User: A tryptophan sits on a helix in the site my nanobody faces, on the primase alpha helix C-terminal domain-containing protein from Leuconostoc. What surrounds it?

Target: MASNVATKGNKQNKRVPKYSIQQRWQMILDGFTEGERNNQVVSLAGYLLKVDVKANVAYEIIQKINNESSVPLPESEINTIFRSVYNTEKRRRLGGGL

Starting nanobody: QVQLVESGGGLVQAGGSLRLSCAASGRTSSIYDMGWFRQAPGKEREIVGAINLRDGSTYYADSVRGRVTISRDYAQNTVYLQMNSLKPEDTAVYYCAAIAFYGSDGGGGYVIMVYWGQGTQVTVSS

Predicted complex (target, then binder):
């Protein structure tokens, strides 16, 4: 099941965040895209943690989507990204937005 | 399980407006995002827009931007798609969809589910 709007905005060179609700739906429906995988993992992991999905659940969701993707990232790279996103979100909650 | 029921479709003249509703029932506390999609005959299903149920942020596809608004009932079980300035090319079956996250067994697997409604027909006459 797929949305065909995934290619919108591909010419953006400005500093505009590329993660979005649209990208989240695409990643969940279609998996990660070659050439975008790191940013997609960062975006999805950040979203899941921001909405209070437990870290172990968020990790398993990311791994499942990665494993179903046409060109998966190595597990070690997923682990590195997830740890970084987790620490960033933890810091944000403890100190950044009181 | 989650069930989604769309309503509000129908026949409308070009330039007119319609408000679609999507009522969610069942395990709605597991829903994190909801979206509206549409599929015209002979075309692939496309996203119209979506809403994050935790912070209220929205997304709209370029093809409808400026003409649609997604909102939710404060009871958090119904999401709306307000469509204005309708064009014949907006004719399609409109589907509500939801993304839910579960821990299905606590020790093994975790589940992402995408739920779809049955769709509601919108027909825009010229």
């Amino acid at each position: 099941m797929a949305s065909n709007v995934a290619t919108k905005g591909n010419k953006q060179n400005k500093r505009v965040p590329k993660y979005s609700i649209q990208q989240r739906w695409q990643m969940i429906l279609d998996g990660f895209t070659e050439g975008e995988r790191n940013n997609q993992v960062v975006s999805l992991a950040g979203y899941l943690l921001k909405v209070d999905v437990k870290a172990n659940v968020a990790y398993e969701i990311i791994q499942k989507i990665n494993n179903e993707s046409s060109v998966p990232l190595p597990e070690s790279e997923i682990n590195t990204i997830f740890r970084s996103v987790y620490n960033t979100e933890k810091r944000r909650r403890l100190g950044g937005g009181l | 399980q989650v069930q989604l029921v769309e309503s509000g479709g129908g026949l409308v003249q070009a330039g007119g407006s319609l408000r679609l509703s999507c009522a969610a029932s069942g395990r709605t506390s597991s829903i994190y995002d909801m979206g509206w999609f549409r599929q015209a005959p002979g075309k692939e299903r496309e996203i119209v827009g979506a809403i994050n149920l935790r912070d209220g942020s929205t997304y709209y596809a370029d093809s409808v931007r400026g003409r649609v608004t997604i909102s939710r009932d404060y009871a958090q079980n119904t999401v709306y798609l307000q469509m204005n300035s309708l064009k014949p090319e907006d004719t399609a079956v409109y589907y509500c969809a939801a993304i839910a996250f579960y821990g299905s067994d606590g020790g093994g697997g975790y589940v992402i589910m995408v739920y779809w409604g049955q769709g509601t027909q919108v027909t825009v006459s010229s």

Expert: That is the target's W25, in a mostly helical site with hydrophobic I21, I28, L29, V51 and I61, alongside R24 and Y47. Numbering is sequential along each chain, not an antibody scheme. Every structure and binding change here is a computed prediction, unconfirmed by measurement.

User: Each step mutates the parent, the best nanobody so far. Where does Y32D stand against it?

Expert: Behind, in predicted binding. Y32 in CDR1 rests on the target's V51 and V53, while the variant has no reliable pose. A negative charge may suit this hydrophobic patch poorly.

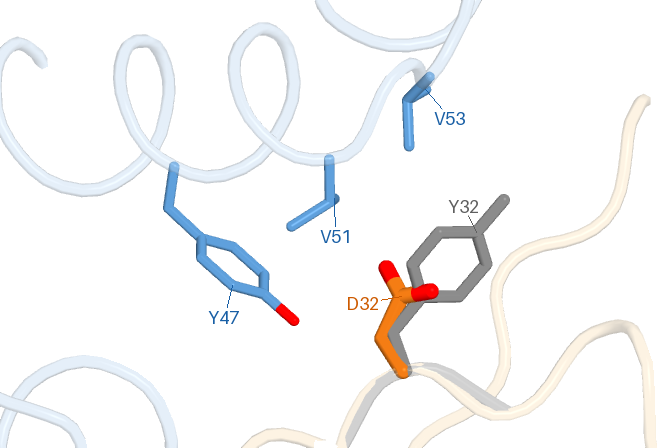
Y32D overlaid on the parent's pose near Y47, V51 and V53, with the old side chain gray, the new orange and target residues blue. Dashes in these pictures mark polar contacts in a single prediction; only those that persist from model to model count as bonds in the text.

User: What's the likely effect of V114M?

Expert: A loss in binding is expected. V114 in CDR3 lies against the target's L29, and methionine leaves the pose uncertain. The longer side chain may not fit.

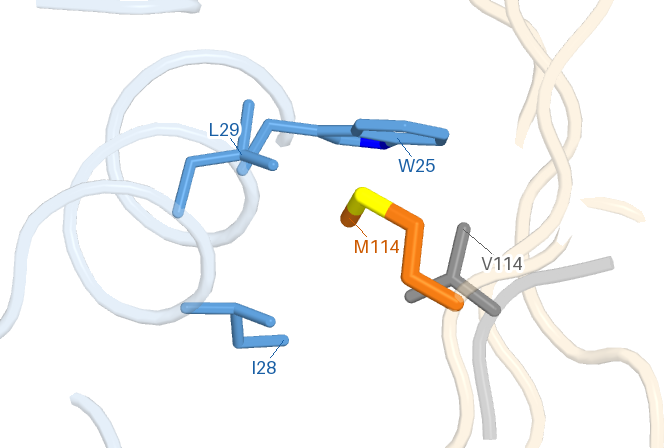
V114M beside the target's W25, I28 and L29.

User: Does G35N leave binding unchanged?

Expert: No, predicted binding falls sharply. G35 in CDR1 only grazes the target's W25, and no dependable pose emerges with asparagine. Having no side chain probably leaves room for the ring.

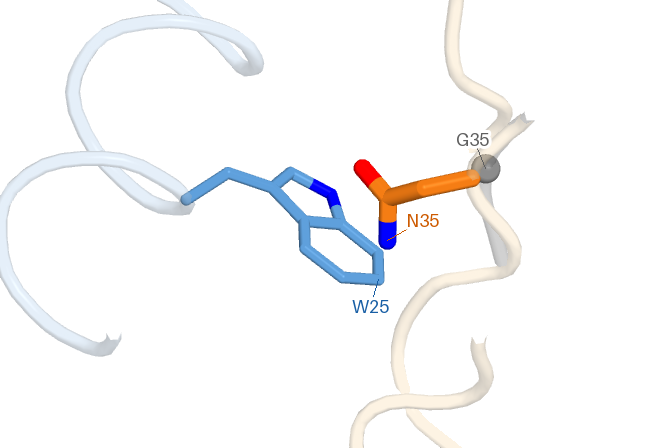
G35N overlaid on the parent's pose by the target's W25.

User: How does S57V compare with the parent?

Expert: About level, as modelled. S57 in CDR2 brushes the target's I21, and valine packs against it. The pose shifts, adding contacts with the target's Y47, E60 and K64, yet these bring no clear benefit, so serine stays.

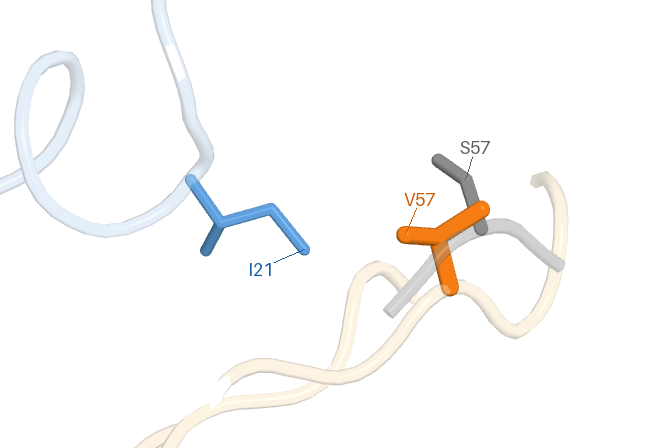
S57V beside the target's I21.

User: What should I expect from S57N?

Expert: No real change is predicted. The pose moves, but asparagine skims the target's I21 just as serine does. This position seems to accept polar and nonpolar side chains alike.

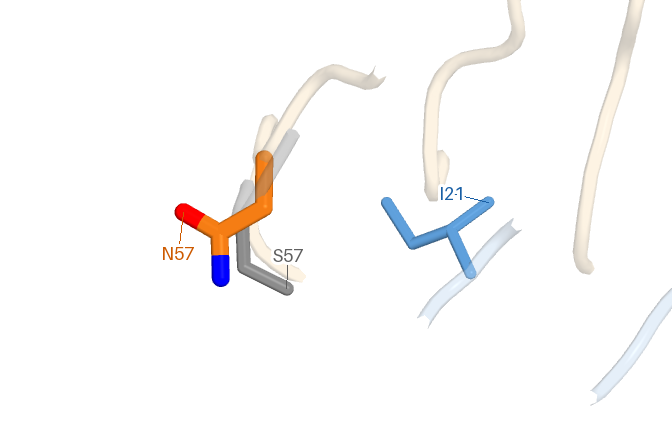
S57N beside the target's I21.

User: Does binding stay the same with D33I?

Expert: No, it is predicted to drop steeply. D33 in CDR1 forms a salt bridge with the target's R24, hydrogen-bonds to its Y47 and lies against its W25. Isoleucine can make neither polar bond, a plausible reason it yields no trustworthy pose.

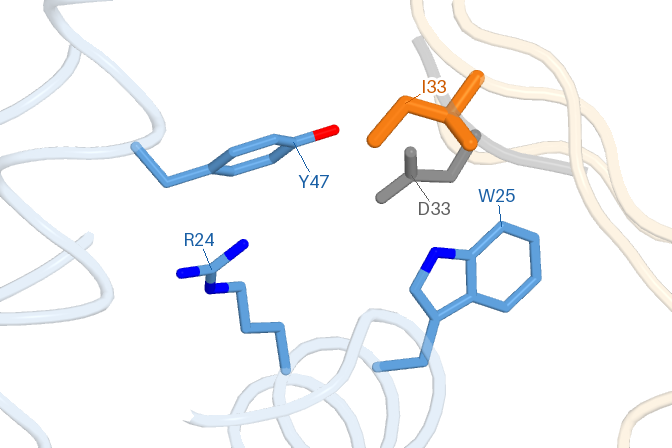
D33I near the target's R24, W25 and Y47.

User: Where does N52D stand?

Expert: Ahead in predicted binding, so it becomes the parent. N52 in CDR2 lightly touches the target's I21, R24, Y47 and V51. Aspartate is similar in size but charged, and its salt bridge to R24 probably explains the gain. The pose also shifts, bringing the nanobody's D33 and A50 onto the target's I21.

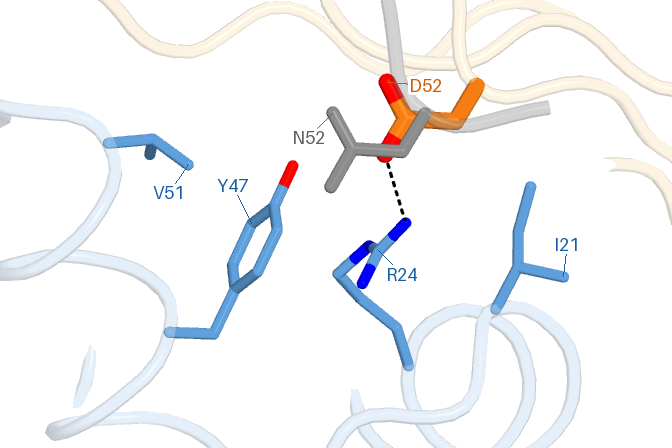
N52D among the target's I21, R24, Y47 and V51.

User: What is Y32R likely to do?

Expert: Little, by prediction, so tyrosine stays. Y32 rests on the target's V51, whereas arginine only grazes V51 and V53. The nanobody's D33 and D52 gain hydrogen bonds to the target's W25 and Y47, perhaps offsetting lost packing here and on I21.

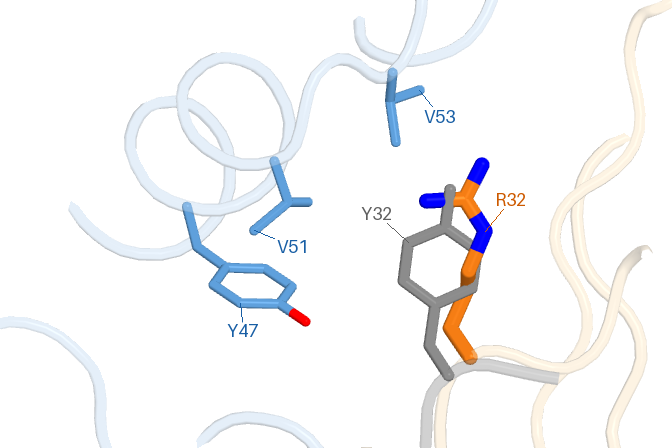
Y32R near the target's Y47, V51 and V53.

User: Is binding unaffected by A98Q?

Expert: No, the computed loss is large. A98 in CDR3 makes only glancing contact with the target's W25, and glutamine gives no reliable pose. It may crowd the interface or disturb the base of the loop.

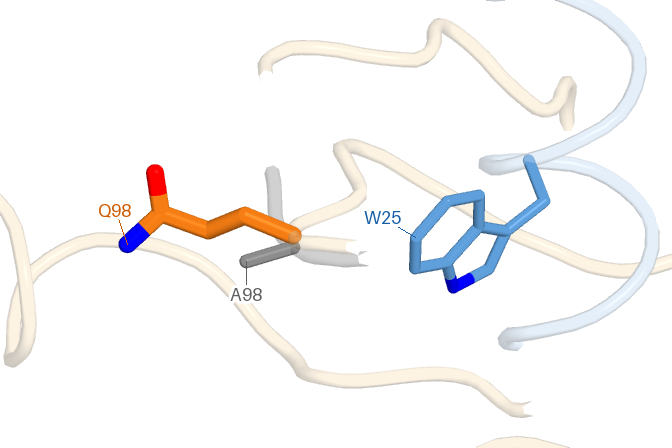
A98Q overlaid on the parent's pose by the target's W25.

User: How does M113E rank against the parent?

Expert: Ahead, by prediction, and it is carried forward. Neither residue at this CDR3 position steadily touches the target, so any effect is presumably indirect. The nanobody's Y32 regains the target's V53, and its D33 and D52 hydrogen-bond to the target's W25 and Y47, while packing on I21 diminishes.

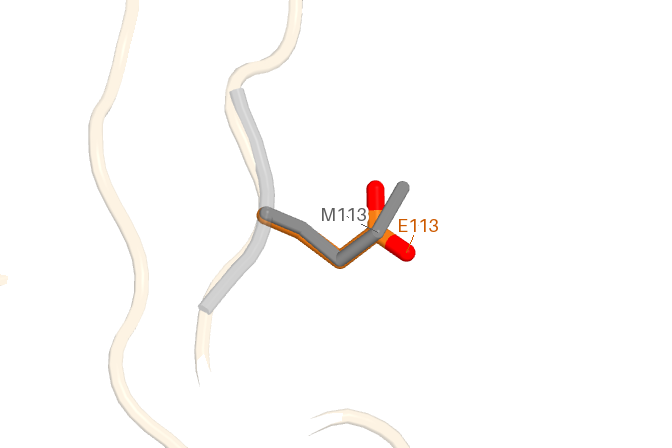
M113E, with no target residue close enough to draw.

User: What's the likely effect of G103V?

Expert: It is predicted to weaken binding. G103 in CDR3 brushes the target's V57, but valine holds no steady contact. The nanobody's Y110 gains V57, while its V111 and I112 lose packing on the target's E60, I61 and K64. Glycine may permit a loop shape that valine resists.

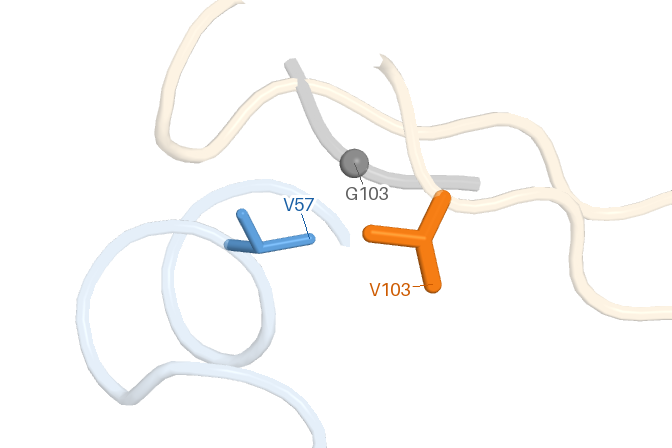
G103V near the target's V57.

User: Does V114Y leave binding as it is?

Expert: No, predicted binding goes far down. Valine sits against the target's L29, while tyrosine leaves no credible pose. As with methionine, size is the likely problem.

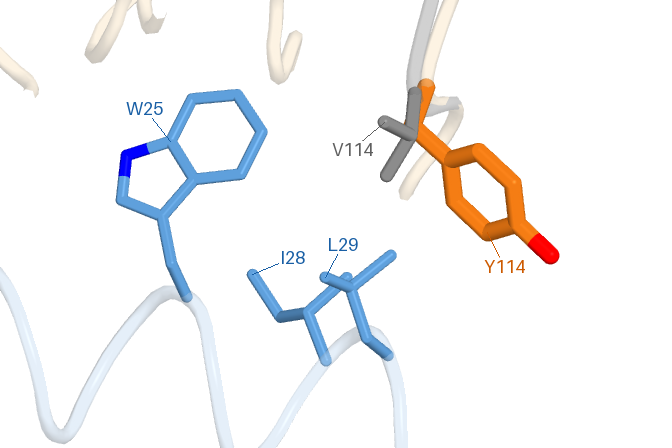
V114Y beside the target's W25, I28 and L29.

User: Where does D33V fall relative to the parent?

Expert: Far behind in the predictions. D33 now pairs with the target's R24 and both touches and hydrogen-bonds to its W25. With valine the pose is uncertain. It is smaller than isoleucine yet fares similarly, which points to the missing carboxylate.

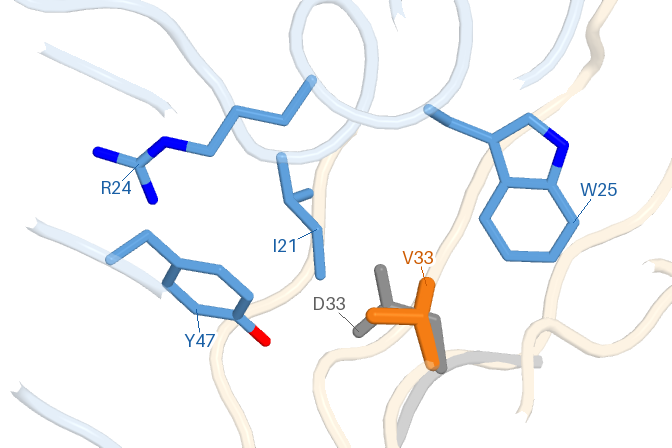
D33V near the target's I21, R24, W25 and Y47.

User: What would Y110K likely do?

Expert: It is expected to improve binding, and it joins the parent. Y110 in CDR3 starts out against the target's V57 but has no steady contact by this step, and neither does lysine. The contacts don't explain the gain.

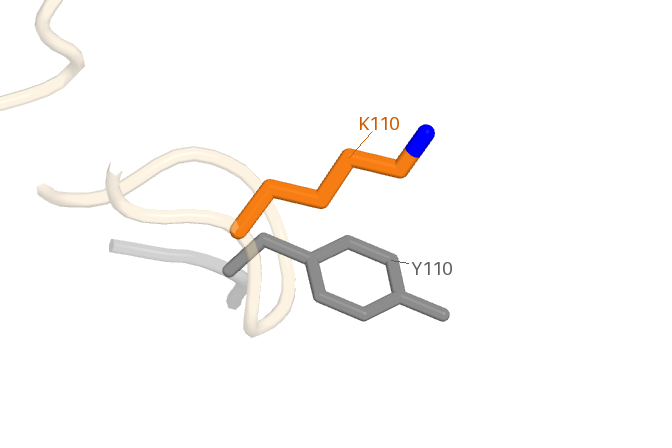
Y110K, with no target residue close enough to draw.

User: Does F101I leave binding unchanged?

Expert: No, modelled binding goes up, making this the new parent. F101 in CDR3 packs against the target's I28, L48 and I61. Isoleucine keeps I61 and trades the others for V53. A smaller, branched side chain may fit this hydrophobic surface more comfortably.

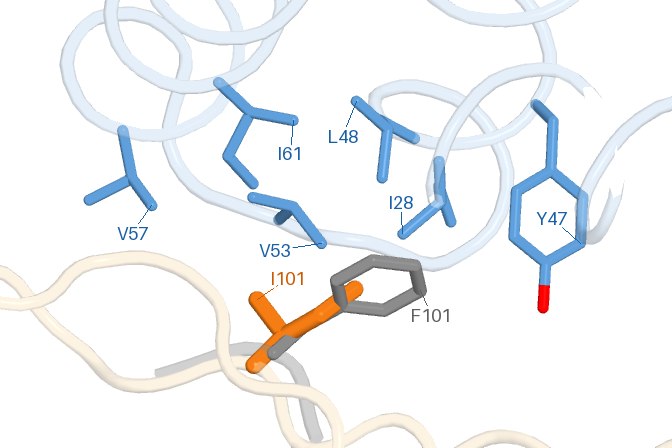
F101I among the target's I28, Y47, L48, V53, V57 and I61.

User: How does Y59K compare?

Expert: It is predicted to trail the parent. Y59 in CDR2 lies on the target's I21 and Q22. Lysine touches both and adds S20, while the nanobody's I47 and A50 also gain packing there. Despite the extra contacts, a flexible, charged chain may cover this surface less well than a flat ring.

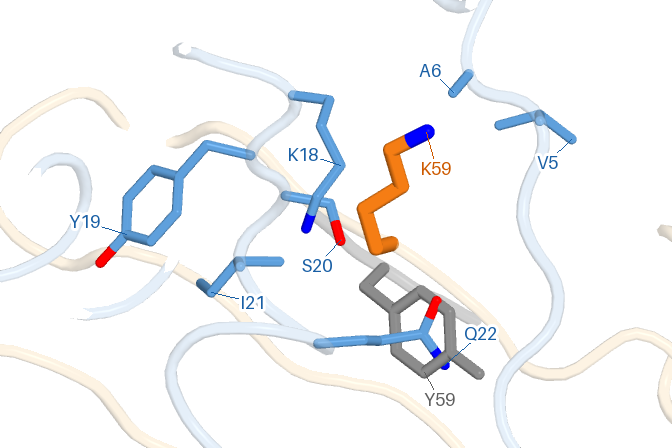
Y59K near the target's Y19, S20, I21 and Q22.

User: What's the expected effect of V114F?

Expert: A large loss in predicted binding. Phenylalanine meets the target's I28 instead of L29, and the pose shifts. The nanobody gains packing on the target's I21 and a backbone hydrogen bond through its own K110, but loses contacts with the target's V51, V53 and I61. The ring seems to push it out of place.

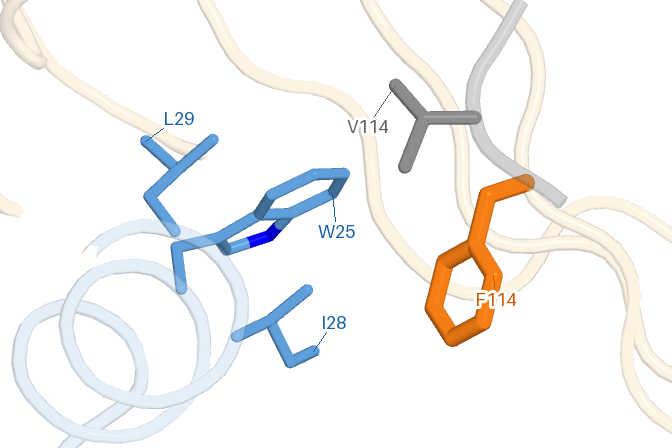
V114F beside the target's W25, I28 and L29.

User: Does binding stay put with Y32N?

Expert: Yes, roughly, as computed, so tyrosine remains. Asparagine trades packing on the target's V51 and V53 for a hydrogen bond to its Y47. The nanobody's R54 gains a bond to the backbone of V51, while its D33 loses one to the target's W25. These exchanges apparently balance.

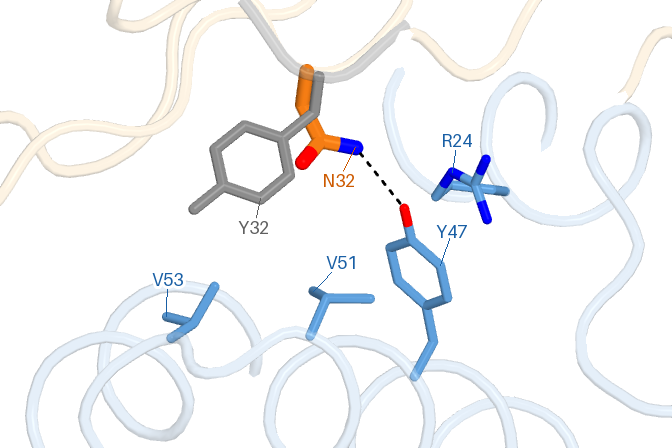
Y32N near the target's R24, Y47, V51 and V53.

User: Which design is best overall?

Expert: N52D/F101I/Y110K/M113E, predicted to bind far better than the start, with a confidently modelled interface.

Final nanobody: QVQLVESGGGLVQAGGSLRLSCAASGRTSSIYDMGWFRQAPGKEREIVGAIDLRDGSTYYADSVRGRVTISRDYAQNTVYLQMNSLKPEDTAVYYCAAIAIYGSDGGGGKVIEVYWGQGTQVTVSS

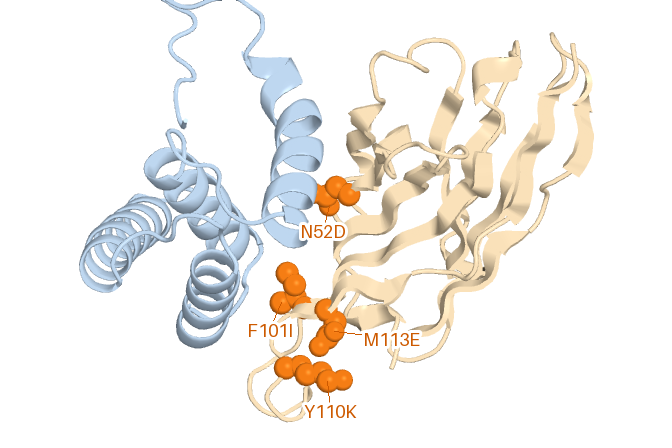
The final complex, with the target pale blue, the nanobody pale orange and side chains that differ from the start as orange spheres.

User: What does this target want from a binder?

Expert: The predictions favor hydrophobic cover for the target's W25, supplied by the nanobody's F37, A50, A97 and I99, with tiny residues kept at 35 and 98. They favor aspartates at both 33 and 52 to pair with the target's R24.

In CDR3, they favor isoleucine at 101 against the target's V53 and I61, and compact valine at 114 against its L29. The nanobody's V111 and I112 cover the helix bearing I61, apparently helped by glycine at 103. Lysine at 110 and glutamate at 113 are preferred without steady target contact.

Tyrosine suits 59, over the target's I21 and Q22, while 57 and 32 are more tolerant. The mutations to avoid, on these predictions, are hydrophobic replacements for D33, larger side chains at 35, 98, 103 or 114, aspartate at 32 and lysine at 59.